# Nanobody mutations against Nuclear receptor 2C2-associated protein

The target is Nuclear receptor 2C2-associated protein.

Target sequence: MSLIELHEPIIKVSSTYQRDVKNFGKQFMTDNDDETCWNSDQGSPQSILINFEENEVCPKTLICMFQGGFAGKECEIKGFINDTWETITEFYPEDSNNLQSFPLNMTEVCSKFKIIFKSSTDFYGRIIIYKLDLQE

Starting nanobody, numbered sequentially rather than by an antibody scheme: QVQLVESGGGLVQAGGSLRLSCTASGRTSSILDMAWFRQAPGKEREFLATVEWRSGKPYYMDSVKGRFTISRDKGKNTVYLQMDSLKPEDTAVYYCTAIILGRRIYTYWGQGTQVTVSS

Predicted starting complex, target first:
């Protein structure tokens, strides 16, 4: 079950290519359209903040579809627990357009998550994502 | 969509220089990067250098760093590869590429230009 579809959390990104949110903004990661994507600007790290507000959740799986050549390389997801950002899982995506699933090592609930792409398969540090989900 | 035309290849003696050009035509306002590759006879295609189109920031593979310079002229929709201190092992077909942001990411390739470095 998709926690993003269920709760419609607030999503923020570290950057958007040319600040063109209409064409490359964060909304294109969750619109269920395989032909729209979030494009970050250059530089590492890039990040996504997911805020479930009053809903505390315990996701079991992170789902991500990158653009090959612009995928996260060294990545982590953190949860905001006891007033601090705690690492849930480090993950290392394949450099492909495939829909990928990453099991999460989460045992508590929280309402805020941060996905950090410490590096990218792109030489300029850019990240391109067609789909993003957190599933229970 | 986008067409890429390379020029500037040819025969040069070792230690010499060449400047390759690649001009993009068509829908060029959405270029993310342009880059150079080469393929020597019997070898795999090798990435050399790329330039981020908006900023002009270059990136080089170690094999050509210090000898090759990539640059671009946005007004002419042209990327350049200045090749200095050429060696016989630089003999290859040189290809221009462009990464275009449309509805999705698209990669376009030129037809290539031959560079031959004689000793």
């Amino acid at each position: 079950m998709s926690l993003i579809e269920l709760h419609e959390p607030i999503i923020k990104v570290s950057s958007t290519y040319q600040r063109d949110v209409k064409n490359f903004g964060k909304q294109f990661m969750t619109d269920n359209d395989d032909e729209t994507c979030w494009n970050s600007d250059q530089g590492s790290p890039q990040s996504i903040l997911i805020n479930f507000e009053e809903n505390e959740v315990c996701p079991k799986t992170l789902i991500c579809m990158f653009q090959g050549g612009f995928a996260g390389k060294e990545c982590e997801i953190k949860g905001f627990i006891n007033d601090t950002w705690e690492t849930i899982t480090e993950f290392y995506p394949e450099d492909s357009n495939n829909l990928q699933s990453f099991p999460l090592n989460m045992t508590e609930v929280c309402s805020k998550f941060k996905i950090i792409f410490k590096s990218s398969t792109d030489f300029y540090g850019r990240i391109i994502i067609y789909k993003l989900d957190l599933q229970e | 969509q986008v067409q890429l035309v390379e020029s500037g290849g040819g025969l040069v003696q070792a230690g010499g220089s060449l400047r390759l050009s690649c001009t993009a035509s068509g829908r060029t306002s959405s270029i993310l990067d342009m880059a150079w590759f080469r393929q020597a006879p019997g070898k795999e295609r090798e990435f050399l250098a790329t330039v981020e189109w908006r900023s002009g920031k270059p990136y080089y593979m170690d094999s050509v760093k210090g000898r090759f310079t990539i640059s671009r002229d946005k007004g002419k929709n042209t990327v350049y590869l200045q090749m200095d201190s050429l060696k016989p092992e630089d003999t290859a077909v040189y290809y221009c590429t462009a990464i275009i942001l449309g509805r999705r990411i698209y990669t376009y390739w030129g037809q290539g230009t031959q560079v031959t470095v004689s000793s």

Every structure and outcome here reflects a computed prediction of the interface, and none comes from a laboratory measurement.

1. The first step makes S55V in the starting nanobody, which serves as the template until a variant improves on it. S55 lies in CDR2 and only grazes the target's Q42. Predicted binding is essentially unchanged. Valine is just as marginal a contact for Q42, which suggests that trading a hydroxyl for a methyl-rich side chain matters little at this edge of the interface. The template keeps S55.

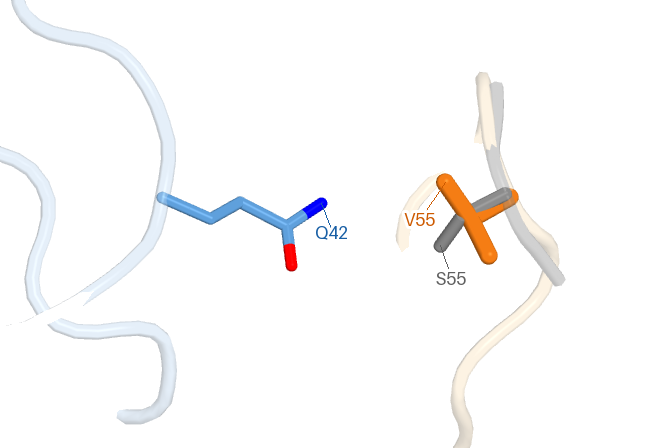
S55V beside target Q42, with the old side chain in gray, the new one in orange and the target in blue. Only one of the repeated predictions is pictured each time, with dashes for its possible hydrogen bonds; the text follows the consensus of the predictions, so the two can differ.

2. Y59I replaces a CDR2 tyrosine that rests against the target's F123. The modelled interaction stays about as strong. Isoleucine contacts both F123 and the neighbouring Y124, while the binder's T50 loses a backbone hydrogen bond to Y124. A branched hydrocarbon can apparently stand in for the ring here, with the gain and loss perhaps cancelling. Y59 stays.

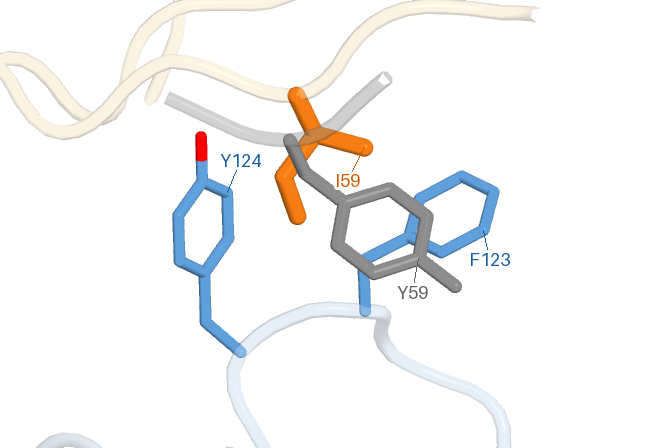
Y59I with target residues F123 and Y124.

3. In CDR3, I105V shortens a side chain that lies against the target's Q67 and I128. Predicted binding is stronger. Valine keeps the contact with Q67 but no longer packs against I128, so the contacts alone do not explain the gain. One possibility is that the smaller side chain lets the loop settle more comfortably. I105V joins the template.

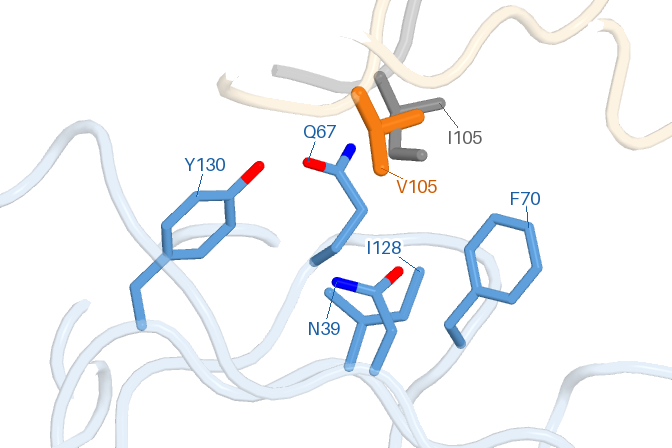
I105V among target residues N39, Q67, F70, I128 and Y130.

4. R54W puts a tryptophan in CDR2, where the template's arginine leans on the target's Y17 and Q18. The modelled interaction gets weaker. Tryptophan touches the same residues, and binder E52 gains a salt bridge to target R126, but CDR3 loses the contacts of L101 with target Y17 and of R104 with target Y130. The rigid ring may shift how the nanobody sits. It also cannot form the salt bridge that R54 makes with target D41 in the starting model. R54 is retained.

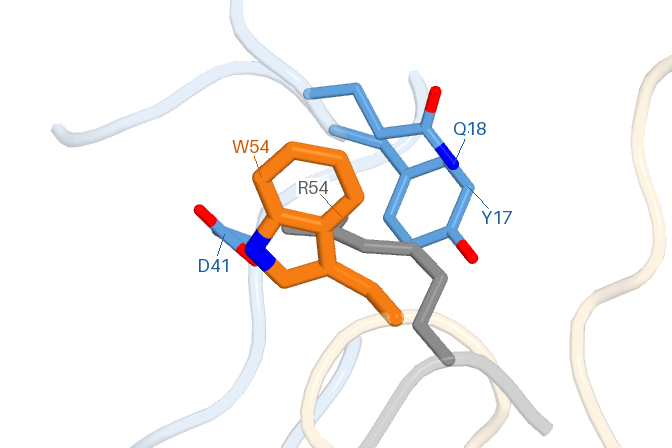
R54W near target residues Y17, Q18 and D41.

5. R104W makes the same exchange in CDR3, at an arginine that contacts the target's Y130. The result is weaker predicted binding. Tryptophan lies against both Y130 and target E35, and the binder's R103 picks up a salt bridge to E35. These added contacts do not account for the loss, though a flexible, positively charged side chain may suit the surroundings of acidic E35 better than a bulky neutral one. The mutation is dropped.

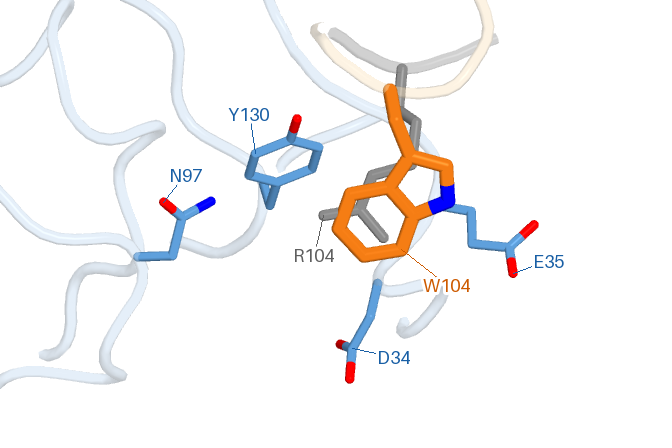
R104W with target residues D34, E35, N97 and Y130.

6. I99V removes a methyl group from a CDR3 residue that sits against the target's F70. This makes no appreciable difference to predicted binding. Valine still reaches F70, so either branched hydrophobic side chain seems able to meet the ring. The template continues with I99.

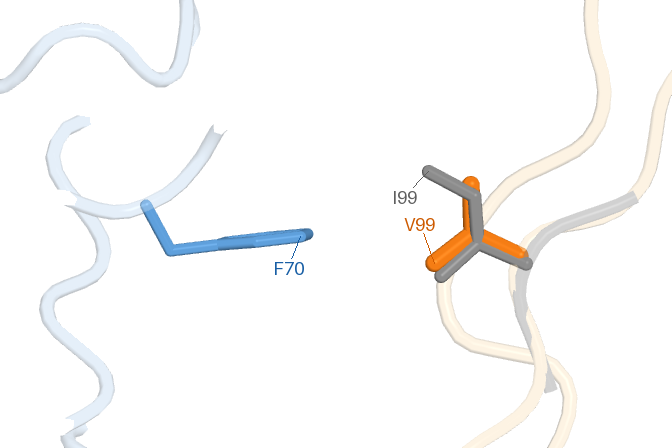
I99V beside target F70.

7. R104F places phenylalanine at the CDR3 position where arginine touches the target's Y130. Predicted binding is weaker than for the template. The new ring contacts target E35 and Y130, while binder L32 gains a contact with target F70 and binder E52 forms a salt bridge to target R126. Both aromatic replacements thus add contacts yet fare worse, which points to arginine's charge or flexibility as the useful property. R104 stays.

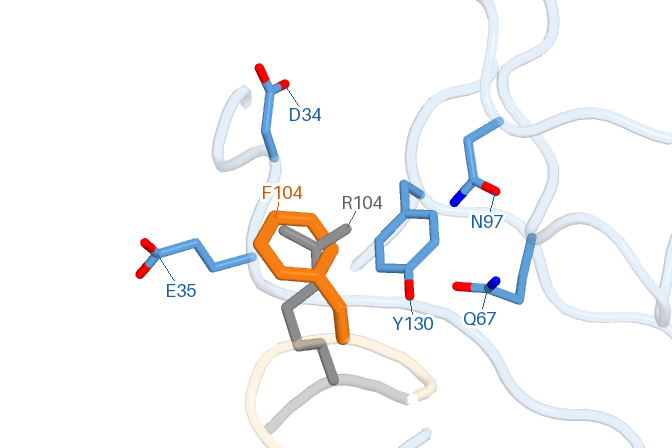
R104F among target residues D34, E35, Q67, N97 and Y130.

8. E52N shortens and neutralizes a CDR2 glutamate. E52 packs against the target's Q42 and Y124, with a hydrogen bond to the former and a backbone hydrogen bond to the latter. The modelled interaction holds roughly level. Asparagine preserves both bonds and the Y124 packing, giving up only the packing against Q42. Glutamate has no salt bridge in this template, which may be why its charge is dispensable. The mutation is not carried forward.

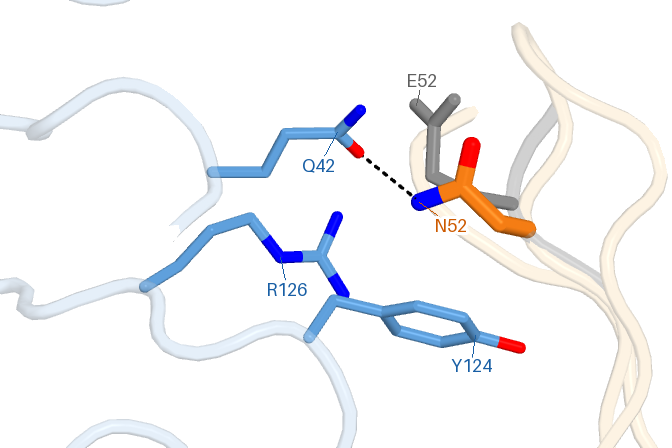
E52N with target residues Q42, Y124 and R126.

9. Y59R introduces a positive charge where the CDR2 tyrosine meets the target's F123. Predicted binding is far weaker. The nanobody can no longer be placed reliably on the target, so there are no new contacts to interpret. Since isoleucine is tolerated here, the likely requirement is a hydrophobic surface against F123, which arginine's charged tip supplies poorly. The template keeps its tyrosine.

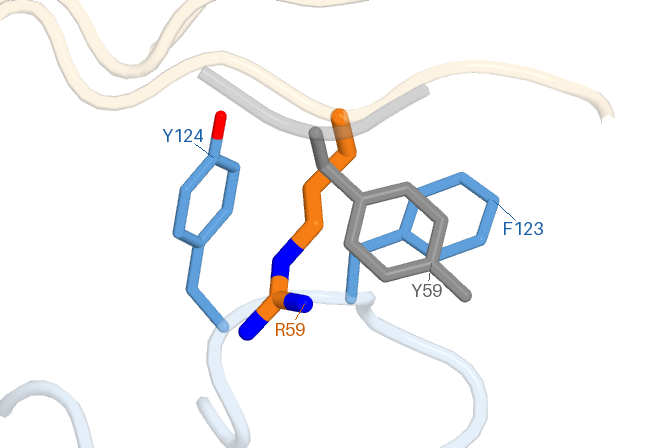
Y59R with target residues F123 and Y124.

10. In CDR1, L32W enlarges a leucine that contacts the target's Y17. The modelled interaction gets much weaker, and the prediction yields no trustworthy arrangement of the complex. Crowding is a plausible cause, since tryptophan needs far more room than leucine, but there are no dependable contacts to confirm it. L32 remains.

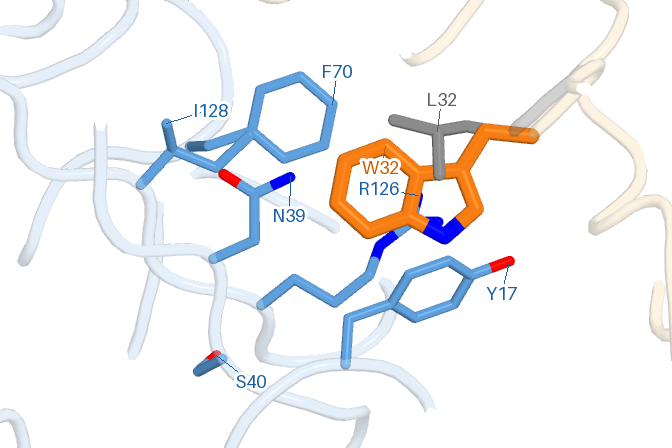
L32W with target residues Y17, N39, S40, F70, R126 and I128.

11. E52D shortens the CDR2 glutamate while keeping its charge. The outgoing residue packs against and hydrogen bonds with the target's Q42 and Y124. With this step, predicted binding is stronger. Aspartate keeps both hydrogen bonds and the Y124 packing, loses the Q42 packing and adds a salt bridge to target R126. Binder L32 also comes into contact with target F70 and R126. Because the similarly sized asparagine brings no gain, the benefit probably comes from a negative charge held in a suitable place by a short side chain. The template now carries E52D and I105V.

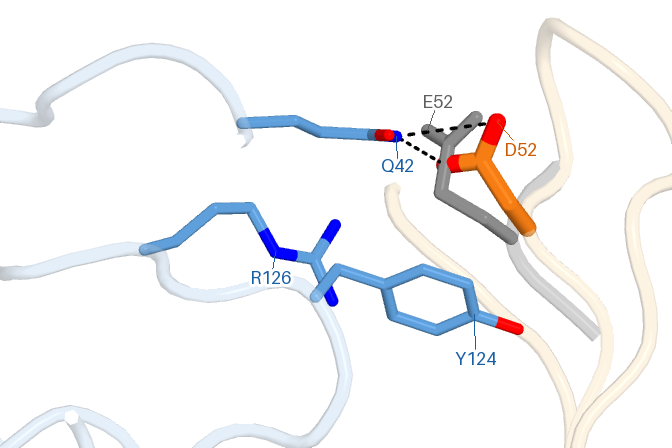
E52D beside target residues Q42, Y124 and R126.

12. L101N swaps a CDR3 leucine for a polar residue of similar size. The leucine nestles against the target's aromatic Y17 and F24. Predicted binding is weaker by a large margin. Asparagine still touches F24 and forms a hydrogen bond to target N39, and binder R104 gains one to the backbone of target D34. However, the Y17 contact disappears, and binder L32 lets go of target F70 and R126. The new polar bonds seem a poor exchange for the lost packing, so L101 is kept.

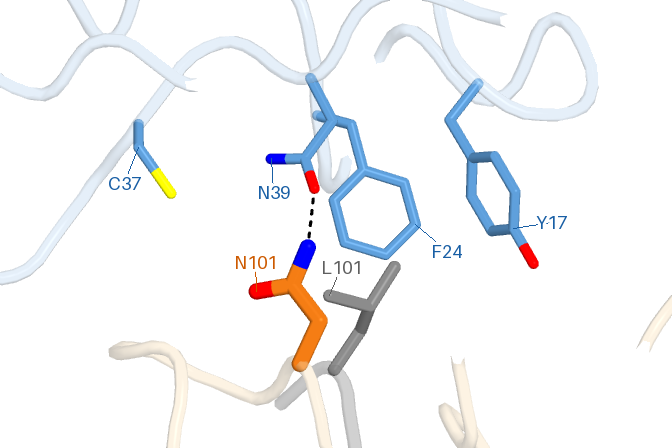
L101N among target residues Y17, F24, C37 and N39.

13. S30N changes a CDR1 serine that has no consistent contact with the target. The modelled interaction gets stronger. Asparagine lightly brushes the target's Y17, Q18 and F24. Its extra reach may help fill the rim of the interface or influence the shape of CDR1, but such faint contacts do not establish a cause. S30N is added to the template.

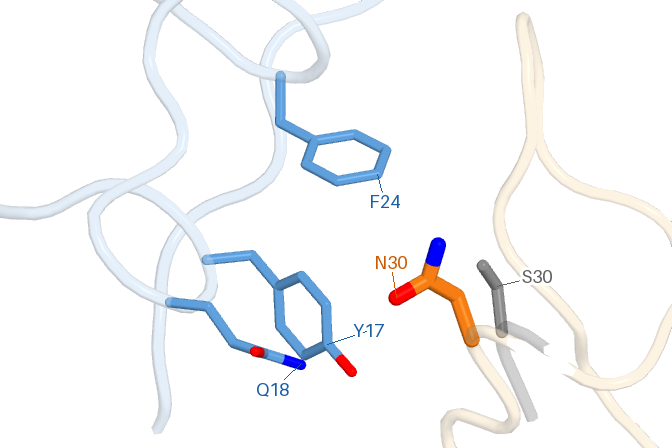
S30N near target residues Y17, Q18 and F24.

14. P58T replaces a CDR2 proline that makes only glancing contact with the target's Y124. Predicted binding comes out weaker. Threonine touches Y124 just as lightly, so the contacts offer no explanation. Proline restricts the backbone and may help hold its neighbours, K57 and Y59, in position against the target. The template retains P58.

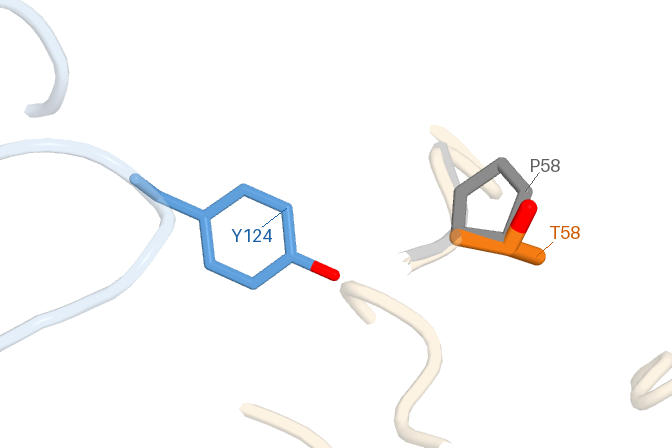
P58T beside target Y124.

15. K57M exchanges a CDR2 lysine for an uncharged side chain of similar length. K57 lies along the target's Y124 and makes a backbone hydrogen bond with it. The mutation weakens the modelled interaction. Methionine preserves both contacts, but binder T50 no longer packs against target F123. That loss may reflect a small shift in CDR2, and removing the charge could also contribute. K57 stays.

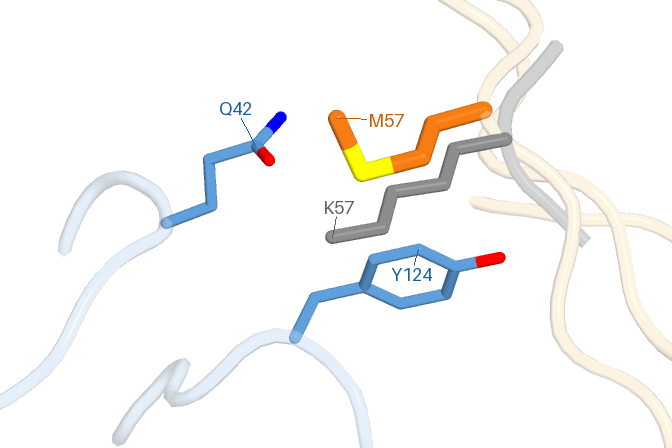
K57M with target residues Q42 and Y124.

16. D52N removes the charge from the CDR2 aspartate with little change in shape. D52 hydrogen bonds to the target's Q42, meets Y124 through packing and a backbone hydrogen bond, and forms a salt bridge with R126. Predicted binding is weaker. Asparagine keeps everything except the salt bridge, and binder L32 also loses its contact with R126. This close comparison supports the inference that aspartate's advantage depends on its charge. D52 is kept.

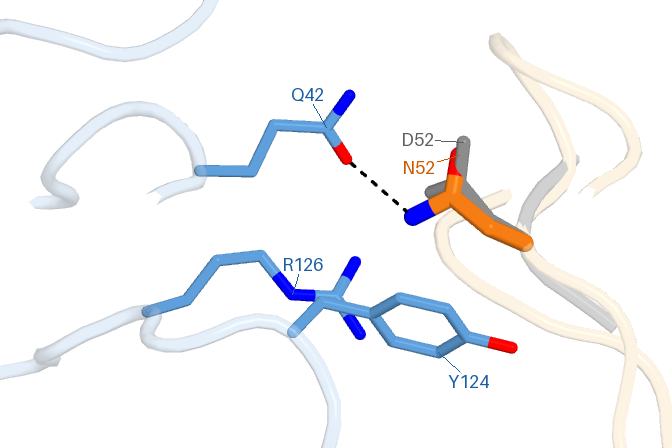
D52N beside target residues Q42, Y124 and R126.

The best design is the template from step 13, which carries S30N, E52D and I105V. Its predicted binding is far stronger than that of the starting nanobody, although confidence in the modelled interface is only moderate.

Final sequence: QVQLVESGGGLVQAGGSLRLSCTASGRTSNILDMAWFRQAPGKEREFLATVDWRSGKPYYMDSVKGRFTISRDKGKNTVYLQMDSLKPEDTAVYYCTAIILGRRVYTYWGQGTQVTVSS

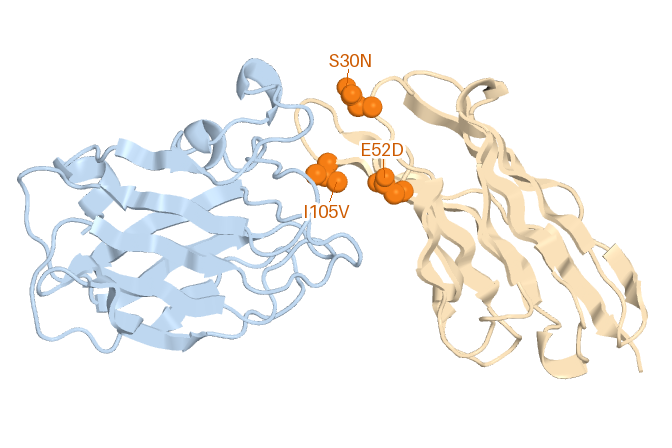
The final complex, with the target in pale blue, the nanobody in pale orange and the side chains from S30N, E52D and I105V as orange spheres.

The predictions favor a binder that covers the aromatic residues of this largely loop-built site with hydrophobic surface. The binder's framework residue F47 joins T50 and Y59 around target F123, while T50, D52 and K57 meet target Y124. Binder L32, I99 and L101 between them cover target Y17, F24 and F70. Leucine is preferred over the alternatives tried at 32 and 101, whereas position 59 accepts tyrosine or isoleucine and position 99 accepts isoleucine or valine. At 105 the smaller valine is favored, and in the final model it contacts target Q67 and I128 and makes a backbone hydrogen bond to Y130.

Around that packing, the predictions favor well-placed charges. The clearest case is aspartate at binder position 52, which pairs with target R126, as does the binder's D33. In the final model, binder R54, R103 and R104 form salt bridges with the target's D41, D33 and E35, respectively. Asparagine at 30, lysine at 57 and proline at 58 are also preferred, for less evident reasons.

The mutations to avoid most, by predicted binding, are tryptophan at binder position 32, arginine at 59 and asparagine at 101. Aromatic replacements for R54 or R104 and neutralizing D52 carry smaller penalties. Extra contacts alone are a poor guide on this target, where the predictions appear to reward side chains whose size, polarity and charge match their surroundings.